# Designing a minibinder for methylmalonyl-CoA epimerase

Our target is methylmalonyl-CoA epimerase from Actinomycetes.

Target sequence: MPLLALDHVAVAVTNLDEALAHYREVWELEPAHVERVVDQGVDEAMLELAGSSLQLIAPSSPESTVASFLDKRGPGLHHVAYAVADLEAMLAHLRKRGVALIDEQPRVGGGGTRIAFVHPSANGGLLVELVERR

Starting binder: PTARERKYEKAIRIYEELLRILRRLLEEVKKAIKEAKGDKKKEEELEEAARRTQAKILRAEYYKDEAEGALRRARRRRRAAQ

Backbone model:
């Protein structure tokens, strides 16, 4: 049950437009995609790099887990995402090994992808997202 | 309090009750592990059950914390609107 790739690294920011201006000015990066992901309560921007992406996320509602992250830690590295071929099989594998899952079933992420978050206790405090690729 | 605030308050109470149940179960599983000493297969099965119960505790704590944060933010918005 291998991880296929590092899909993206996500950085939480308080204001998406200000962060995009910063990345444009400092790193000369433009977003390939900007989306409001209603189910997750976030606005996200994807900045594509060779082989992976940088994701900027800002809360779009007070119910957002990103708002909770910002309350506790301020802006910064939020999660890493790994690509998997079969999300349900991976979740079953992790569950059998006693790994705590935030999402026990697939849910919908940006661009209509199937995703699930793994509790940070499984990886030394690192929040991990699993993203399904066919 | 608003309907949104009441929703979060209820969710917090539900998670608190769930955590009480799960923590009691974990203690019972831990006791059973001690009583199964010498039976390696049973010990392994109970250790797996303890890990699964602990994982459920961690998940419930996560969602309770999320609801508490959402409640705080909802209360701030209500006060700012007054």
């Amino acid at each position: 049950m291998p991880l296929l790739a590092l899909d993206h690294v996500a950085v939480a920011v308080t204001n998406l437009d200000e962060a995009l201006a910063h990345y444009r000015e400092v790193w000369e990066l433009e977003p390939a995609h900007v989306e409001r992901v209603v189910d997750q309560g976030v606005d996200e921007a994807m900045l594509e790099l060779a082989g992976s992406s940088l994701q900027l996320i800002a809360p779009s509602s007070p119910e957002s887990t990103v708002a909770s992250f910002l309350d506790k830690r301020g802006p910064g590295l939020h999660h890493v995402a790994y690509a998997v071929a079969d999300l349900e099989a991976m979740l079953a594998h992790l569950r059998k090994r006693g790994v705590a899952l935030i999402d026990e079933q697939p849910r919908v992420g940006g661009g209509g992808t199937r995703i699930a978050f793994v509790h940070p206790s499984a990886n030394g405090g690192l929040l991990v997202e699993l993203v399904e690729r066919r | 309090p608003t309907a949104r605030e009441r929703k979060y308050e209820k969710a917090i109470r539900i998670y608190e009750e769930l955590l009480r149940i799960l923590r009691r179960l974990l203690e019972e599983v831990k006791k059973a592990i001690k009583e199964a000493k010498g039976d390696k297969k049973k010990e392994e099965e109970l250790e797996e059950a303890a890990r699964r119960t602990q994982a459920k505790i961690l998940r419930a704590e996560y969602y309770k914390d999320e609801a508490e944060g959402a409640l705080r933010r909802a209360r701030r918005r209500r006060r700012a609107a007054q």

All the structures and binding effects we discuss are computed, and would need experiments to confirm them.

## Candidate 1

If the binder takes on E17I, L58Y, R59I and Y63A, its complex with the target is predicted to form less readily. In the starting binder's second helix, Leu58 rests on the target's Ala100 and His119, while Arg59 and Tyr63 hydrogen-bond to the backbone of target Ile102. Glu17, in the first helix, has no lasting contact. The variant cannot be placed reliably, so we can't single out a cause. We keep the starting design.

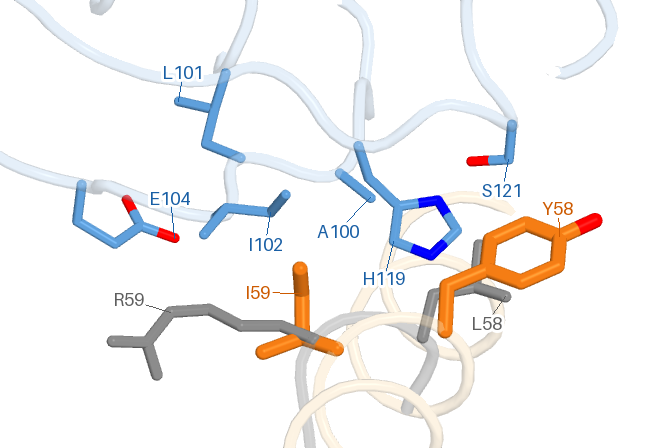
R59I and L58Y near target Ala100, Ile102, Glu104 and His119, with old side chains gray, new ones orange and target residues blue. In every panel, a dashed line is a polar contact in that particular model; the description keeps to bonds found in a majority of the models.

## Candidate 2

The Y63L, A70V variant seems, in the model, to bind more strongly than the starting design. Binder position 63 gives up its hydrogen bond, but valine at 70 packs against the target's Glu63, where alanine only grazed Pro62. The binder's Tyr62 also gains contact with target His119 and Pro120, and its Leu58 backbone hydrogen-bonds to His119. Closer packing may outweigh the lost bond. We carry both mutations forward.

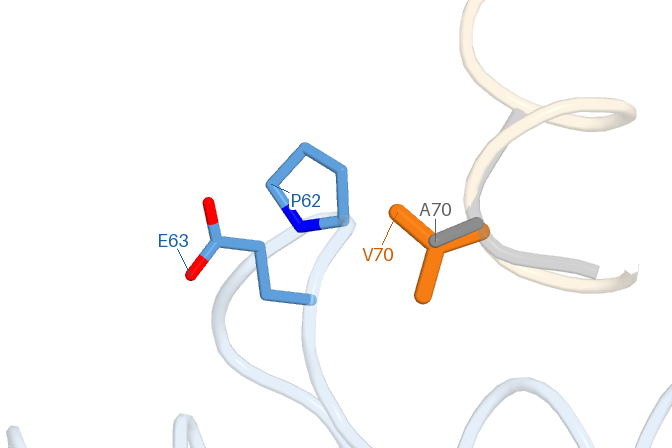
A70V beside target Pro62 and Glu63.

## Candidate 3

Next come Y8F, L58S, D65I and R77I: a large predicted regression from the best design so far. These remove the hydroxyl that bonds to target Glu63, the leucine covering Ala100 and His119, the charge paired with Lys72, and the arginine lying against Pro62. No dependable pose emerges, perhaps because so many contact points change at once.

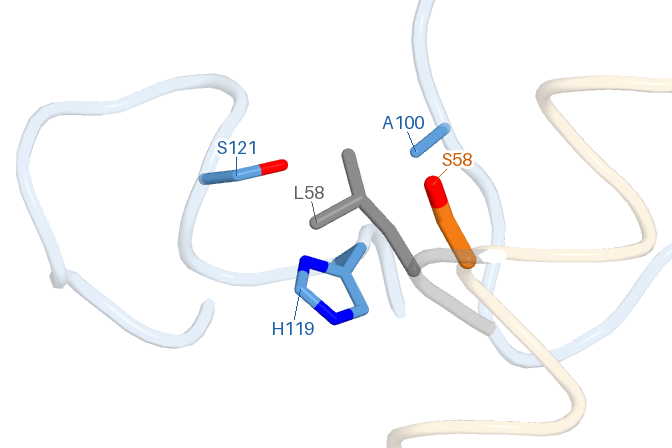
L58S with target Ala100, His119 and Ser121.

## Candidate 4

With Y62F and R73Y, the complex is expected to form about as readily as before. Phenylalanine keeps tyrosine's contacts with target Ile102, His119 and Pro120, and adds Leu127. Meanwhile, the binder's Arg73 had hydrogen-bonded to target Ser68 and the backbones of Pro62 and Ser64, and paired with Asp71. Tyrosine there merely packs against Pro62 and Ala67. A gain and a loss may be cancelling, and we adopt neither mutation.

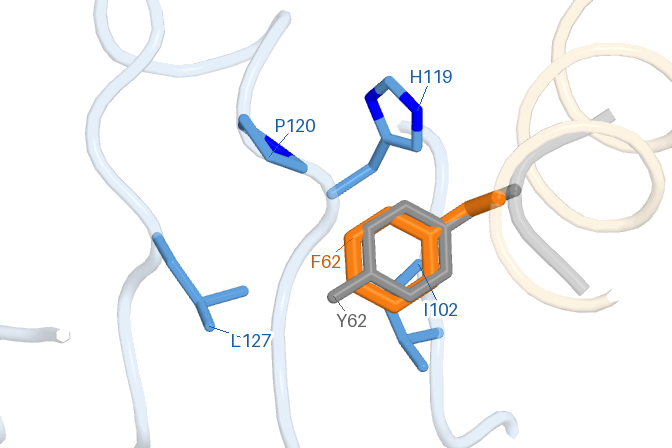
Y62F among target Ile102, His119, Pro120 and Leu127.

## Candidate 5

It seems that the Y62W, E66H variant binds more strongly in prediction than the best design so far. Tryptophan also reaches target Leu127, and its broad ring plausibly suits this largely nonpolar patch. Histidine at 66 stays against target Thr65, trading glutamate's hydrogen bond with Ser68 for one with the Glu63 backbone. The pair comes out ahead even though the binder loses its Leu58 backbone bond, an Arg76 salt bridge and Arg77's packing. Both mutations stay.

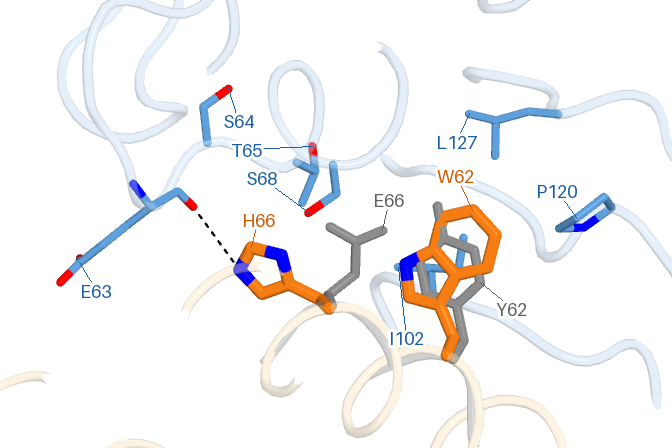
Y62W and E66H with target Glu63, Thr65, Ser68, Ile102, Pro120 and Leu127.

## Candidate 6

For R51K, L58E, D65S and R72M, the forecast is a steep step down. The binder's Arg51 only brushed target Gly98, but its Asp65 and Arg72 formed salt bridges with target Lys72 and Asp71. Serine and methionine cannot supply those charges, and glutamate brings a charge to where leucine covered Ala100. Any of these could matter, but we have no trustworthy pose to inspect.

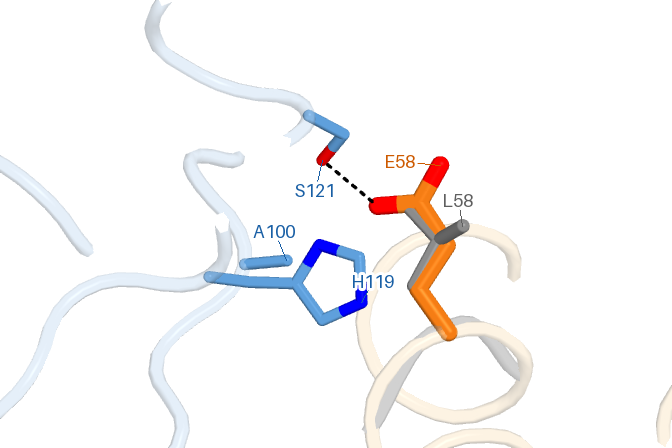
L58E near target Ala100, His119 and Ser121.

## Candidate 7

If we introduce A55E, L58R, V70I and R76K, the complex is predicted to form far less readily. The binder's Ala55 and Leu58 both sat against target Ala100, its Val70 met Glu63, and its Arg76 hardly reached Asp71. The model finds no convincing placement. Two long, charged side chains may fit poorly around the small, nonpolar Ala100.

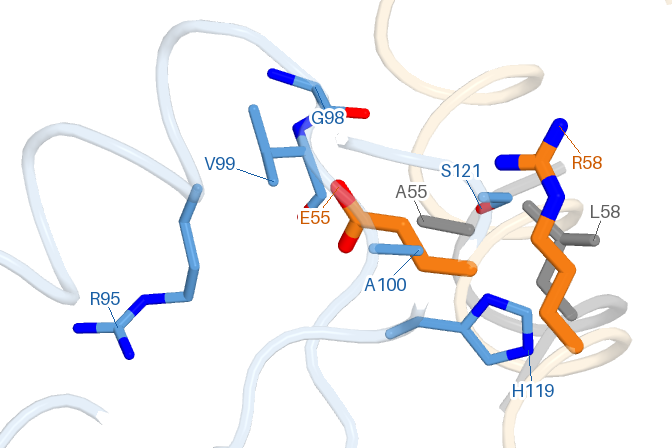
A55E and L58R around target Gly98, Val99, Ala100 and His119.

## Candidate 8

The A55S, R59K variant appears to bind less strongly, by computation, than the best design so far. Serine keeps the contact with target Ala100 and adds a hydrogen bond to the Gly98 backbone. Lysine forms a salt bridge with target Glu104, but loses arginine's packing on Leu101 and Glu104 and its bond to the Ile102 backbone. New polar contacts, including ones from binder Tyr8 and Arg76, do not rescue the design. I would infer that arginine's broad fit along this loop matters more.

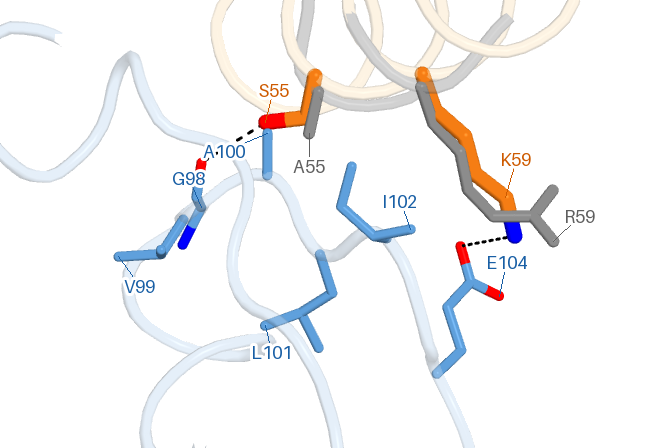
R59K and A55S along the target loop from Gly98 to Glu104.

## Candidate 9

Now A55H, L58Q, R72K and R76Q: a major setback in predicted binding. Histidine and glutamine put polar groups where alanine and leucine met target Ala100. The other two mutations replace binder arginines near target Asp71, one salt-bridged and one scarcely in contact. Disturbed packing around Ala100 is again a suspect, though the pose is too uncertain to tell us.

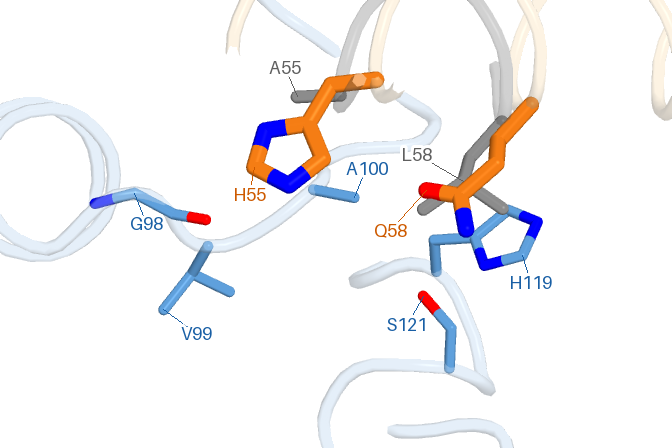
A55H and L58Q beside target Gly98, Ala100 and His119.

## Candidate 10

If the binder undergoes Y8P, R51Q, A55Y and R76N, we expect its complex to form much less readily. Proline replaces a ring that lay against target Glu63, and it may disrupt the binder's first helix. Tyrosine at 55 may crowd target Ala100. The two arginines had only glancing contacts, with target Gly98 and Asp71. Without a reliable pose, these explanations remain guesses.

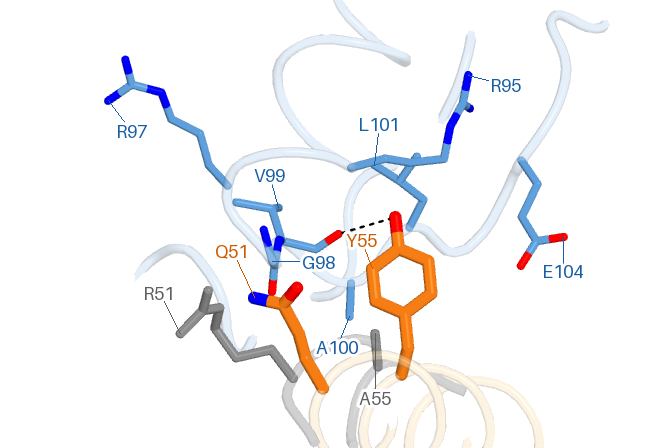
A55Y and R51Q near target Arg95, Arg97, Gly98 and Ala100.

## Candidate 11

The L58Y, L63F, H66N, V70A variant is modelled as binding about as strongly as the best design so far. Tyrosine extends leucine's footprint to target Ser121, and phenylalanine reaches Ile102, where leucine had no steady partner. However, asparagine loses histidine's bond to the target's Glu63 backbone, alanine only skims that loop, and the salt bridge to target Lys72 disappears. Gains and losses seem to balance, so we stay with candidate 5.

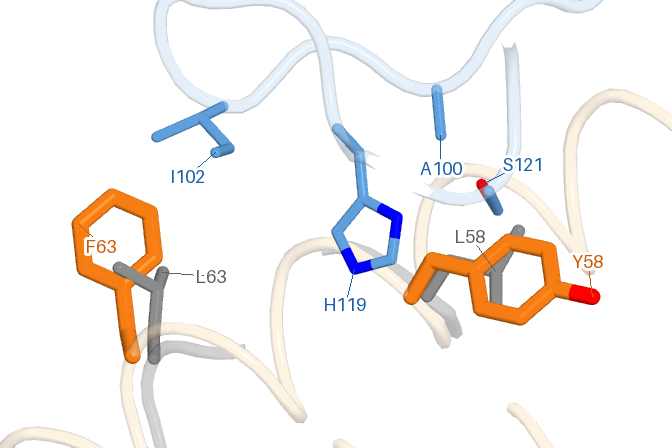
L58Y and L63F against target Ala100, Ile102, His119 and Ser121.

## Candidate 12

Consider L25K, R52Q, L58Y and L63F: a predicted improvement on the best design so far. The two rings make the same packing contacts as in candidate 11, now with binder His66 and Val70 intact. The binder also gains hydrogen bonds from the Tyr58 backbone to target His119, and from Gln52 and Arg59 to the backbones of target Arg95 and Leu101. Position 25, in the first helix, has no steady contact either way. Aromatic packing probably helps, though it isn't tested alone. All four mutations go forward.

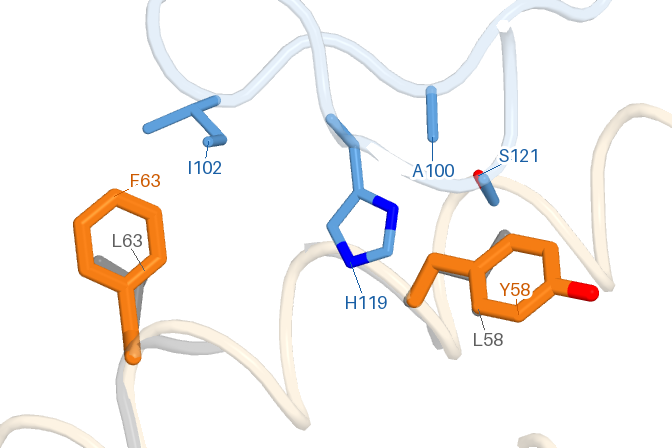
L58Y and L63F with target Ala100, Ile102, His119 and Ser121.

## Candidate 13

With E48L, A49L, A67Y and A74L, the complex is predicted to form more readily. Binder Glu48 barely met target Lys96, whereas leucine packs against Arg97, perhaps along its hydrocarbon stem. Leu74 gives the binder a new contact with target Pro62, and His66 adds a hydrogen bond to target Ser68. The bonds to the target's Arg95 and Leu101 backbones go away. Binder positions 49 and 67 make no lasting contact, so their role is unexplained. Extra packing at both ends of the interface may be the benefit, and we keep all four.

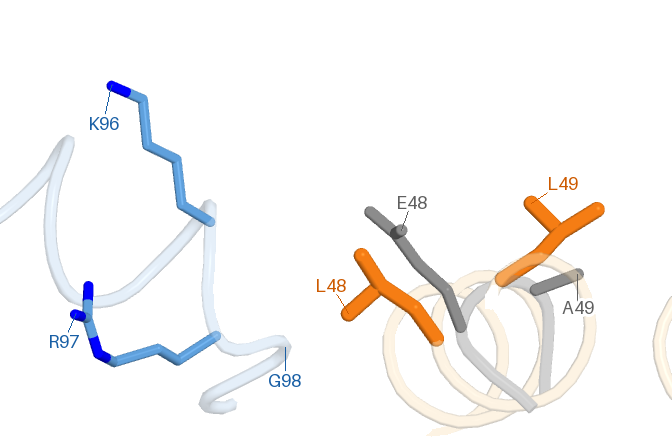
E48L and A49L near target Lys96, Arg97 and Gly98.

## Candidate 14

The R4K, Y8V, F63E, V70Q variant looks far weaker in prediction than the best design so far. Lysine turns a marginal contact with target Glu63 into a salt bridge, and glutamine still packs there. But valine loses tyrosine's packing and hydrogen bond with that residue, and glutamate loses phenylalanine's contact with target Ile102. The binder's His66 also drops both hydrogen bonds, and its Arg59 leaves target Leu101. One salt bridge apparently cannot make up for all that.

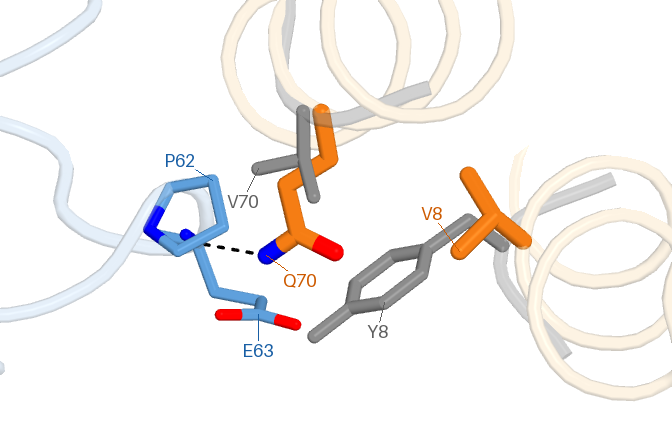
V70Q and Y8V beside target Pro62 and Glu63.

## Candidate 15

Then Y58V and R73L: a sharp decline in computed binding. Valine still touches target Ala100 and His119 but falls short of Ser121. Leucine packs against target Ala67 and Asp71, with none of arginine's hydrogen bonds or its salt bridge, although binder Arg76 now pairs with Asp71. Candidate 4 lost the same polar network with little net change, so we shouldn't blame that loss alone. The smaller side chains at both positions may contribute.

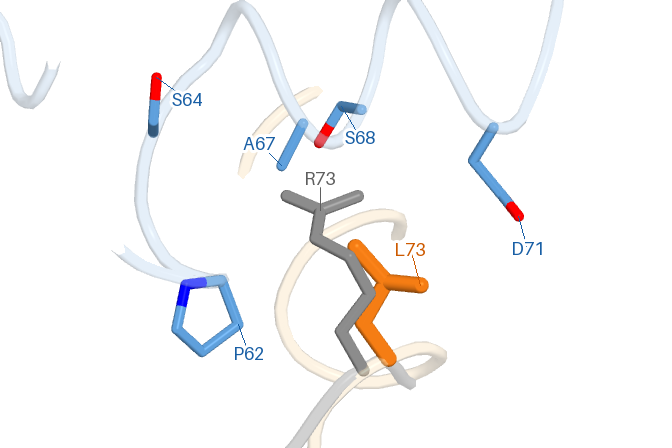
R73L with target Pro62, Ser64, Ala67, Ser68 and Asp71.

## Candidate 16

If the binder takes Y8L, Y58F, R59M and R73I, its complex is expected to form far less readily. Phenylalanine keeps a ring at 58. The other mutations remove the groups that hydrogen-bonded to target Glu63, the Ile102 backbone and the region around Ser68. The model cannot settle on a pose, which suggests that nonpolar side chains don't replace all these polar contacts together.

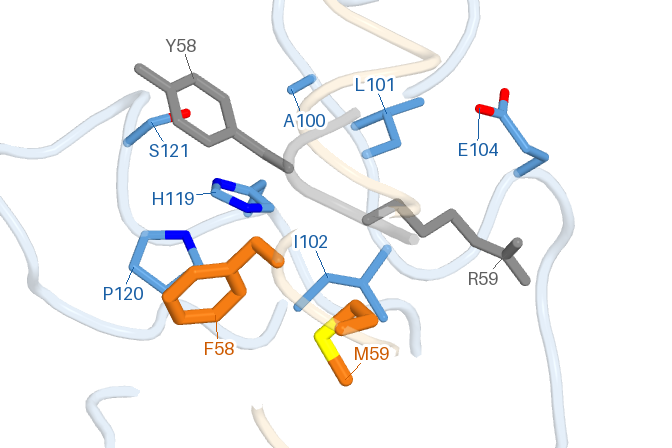
Y58F and R59M near target Ala100, Ile102, Glu104, His119 and Ser121.

## What the predictions favor

Our best design is candidate 13, which builds on candidates 2, 5 and 12. It is predicted to bind far better than the starting design, with a confidently modelled interface.

Final binder: PTARERKYEKAIRIYEELLRILRRKLEEVKKAIKEAKGDKKKEEELELLARQTQAKIYRAEWFKDHYEGVLRRLRRRRRAAQ

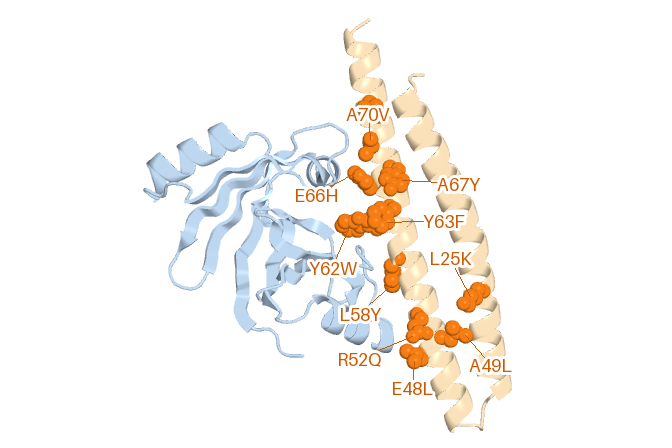
The whole final complex, with the target pale blue, the binder pale orange and side chains that differ from the start as orange spheres.

The binder's second helix carries most of the interface, across two target regions. Around the target's Ala100, Ile102 and His119, the predictions favor aromatic side chains: binder Tyr58, Trp62 and Phe63. Beside them, a small Ala55 meets target Ala100, Arg59 lies along the loop and bonds to its backbone, and Leu48 reaches target Arg97.

From the target's Pro62 to Lys72, they favor a mix of packing and polar contacts. Binder Val70, Leu74 and Arg77 lie against the loop. Tyr8, from the first helix, joins His66 and Arg73 in supplying hydrogen bonds, while binder Asp65 and Arg73 pair with target Lys72 and Asp71.

The predictions argue against small or charged replacements at binder position 58, bulky or charged ones at 55, and stripping several polar contacts at once. They also discourage trading broad packing for a lone salt bridge. Since every candidate changes several residues, these preferences are inferred from combinations.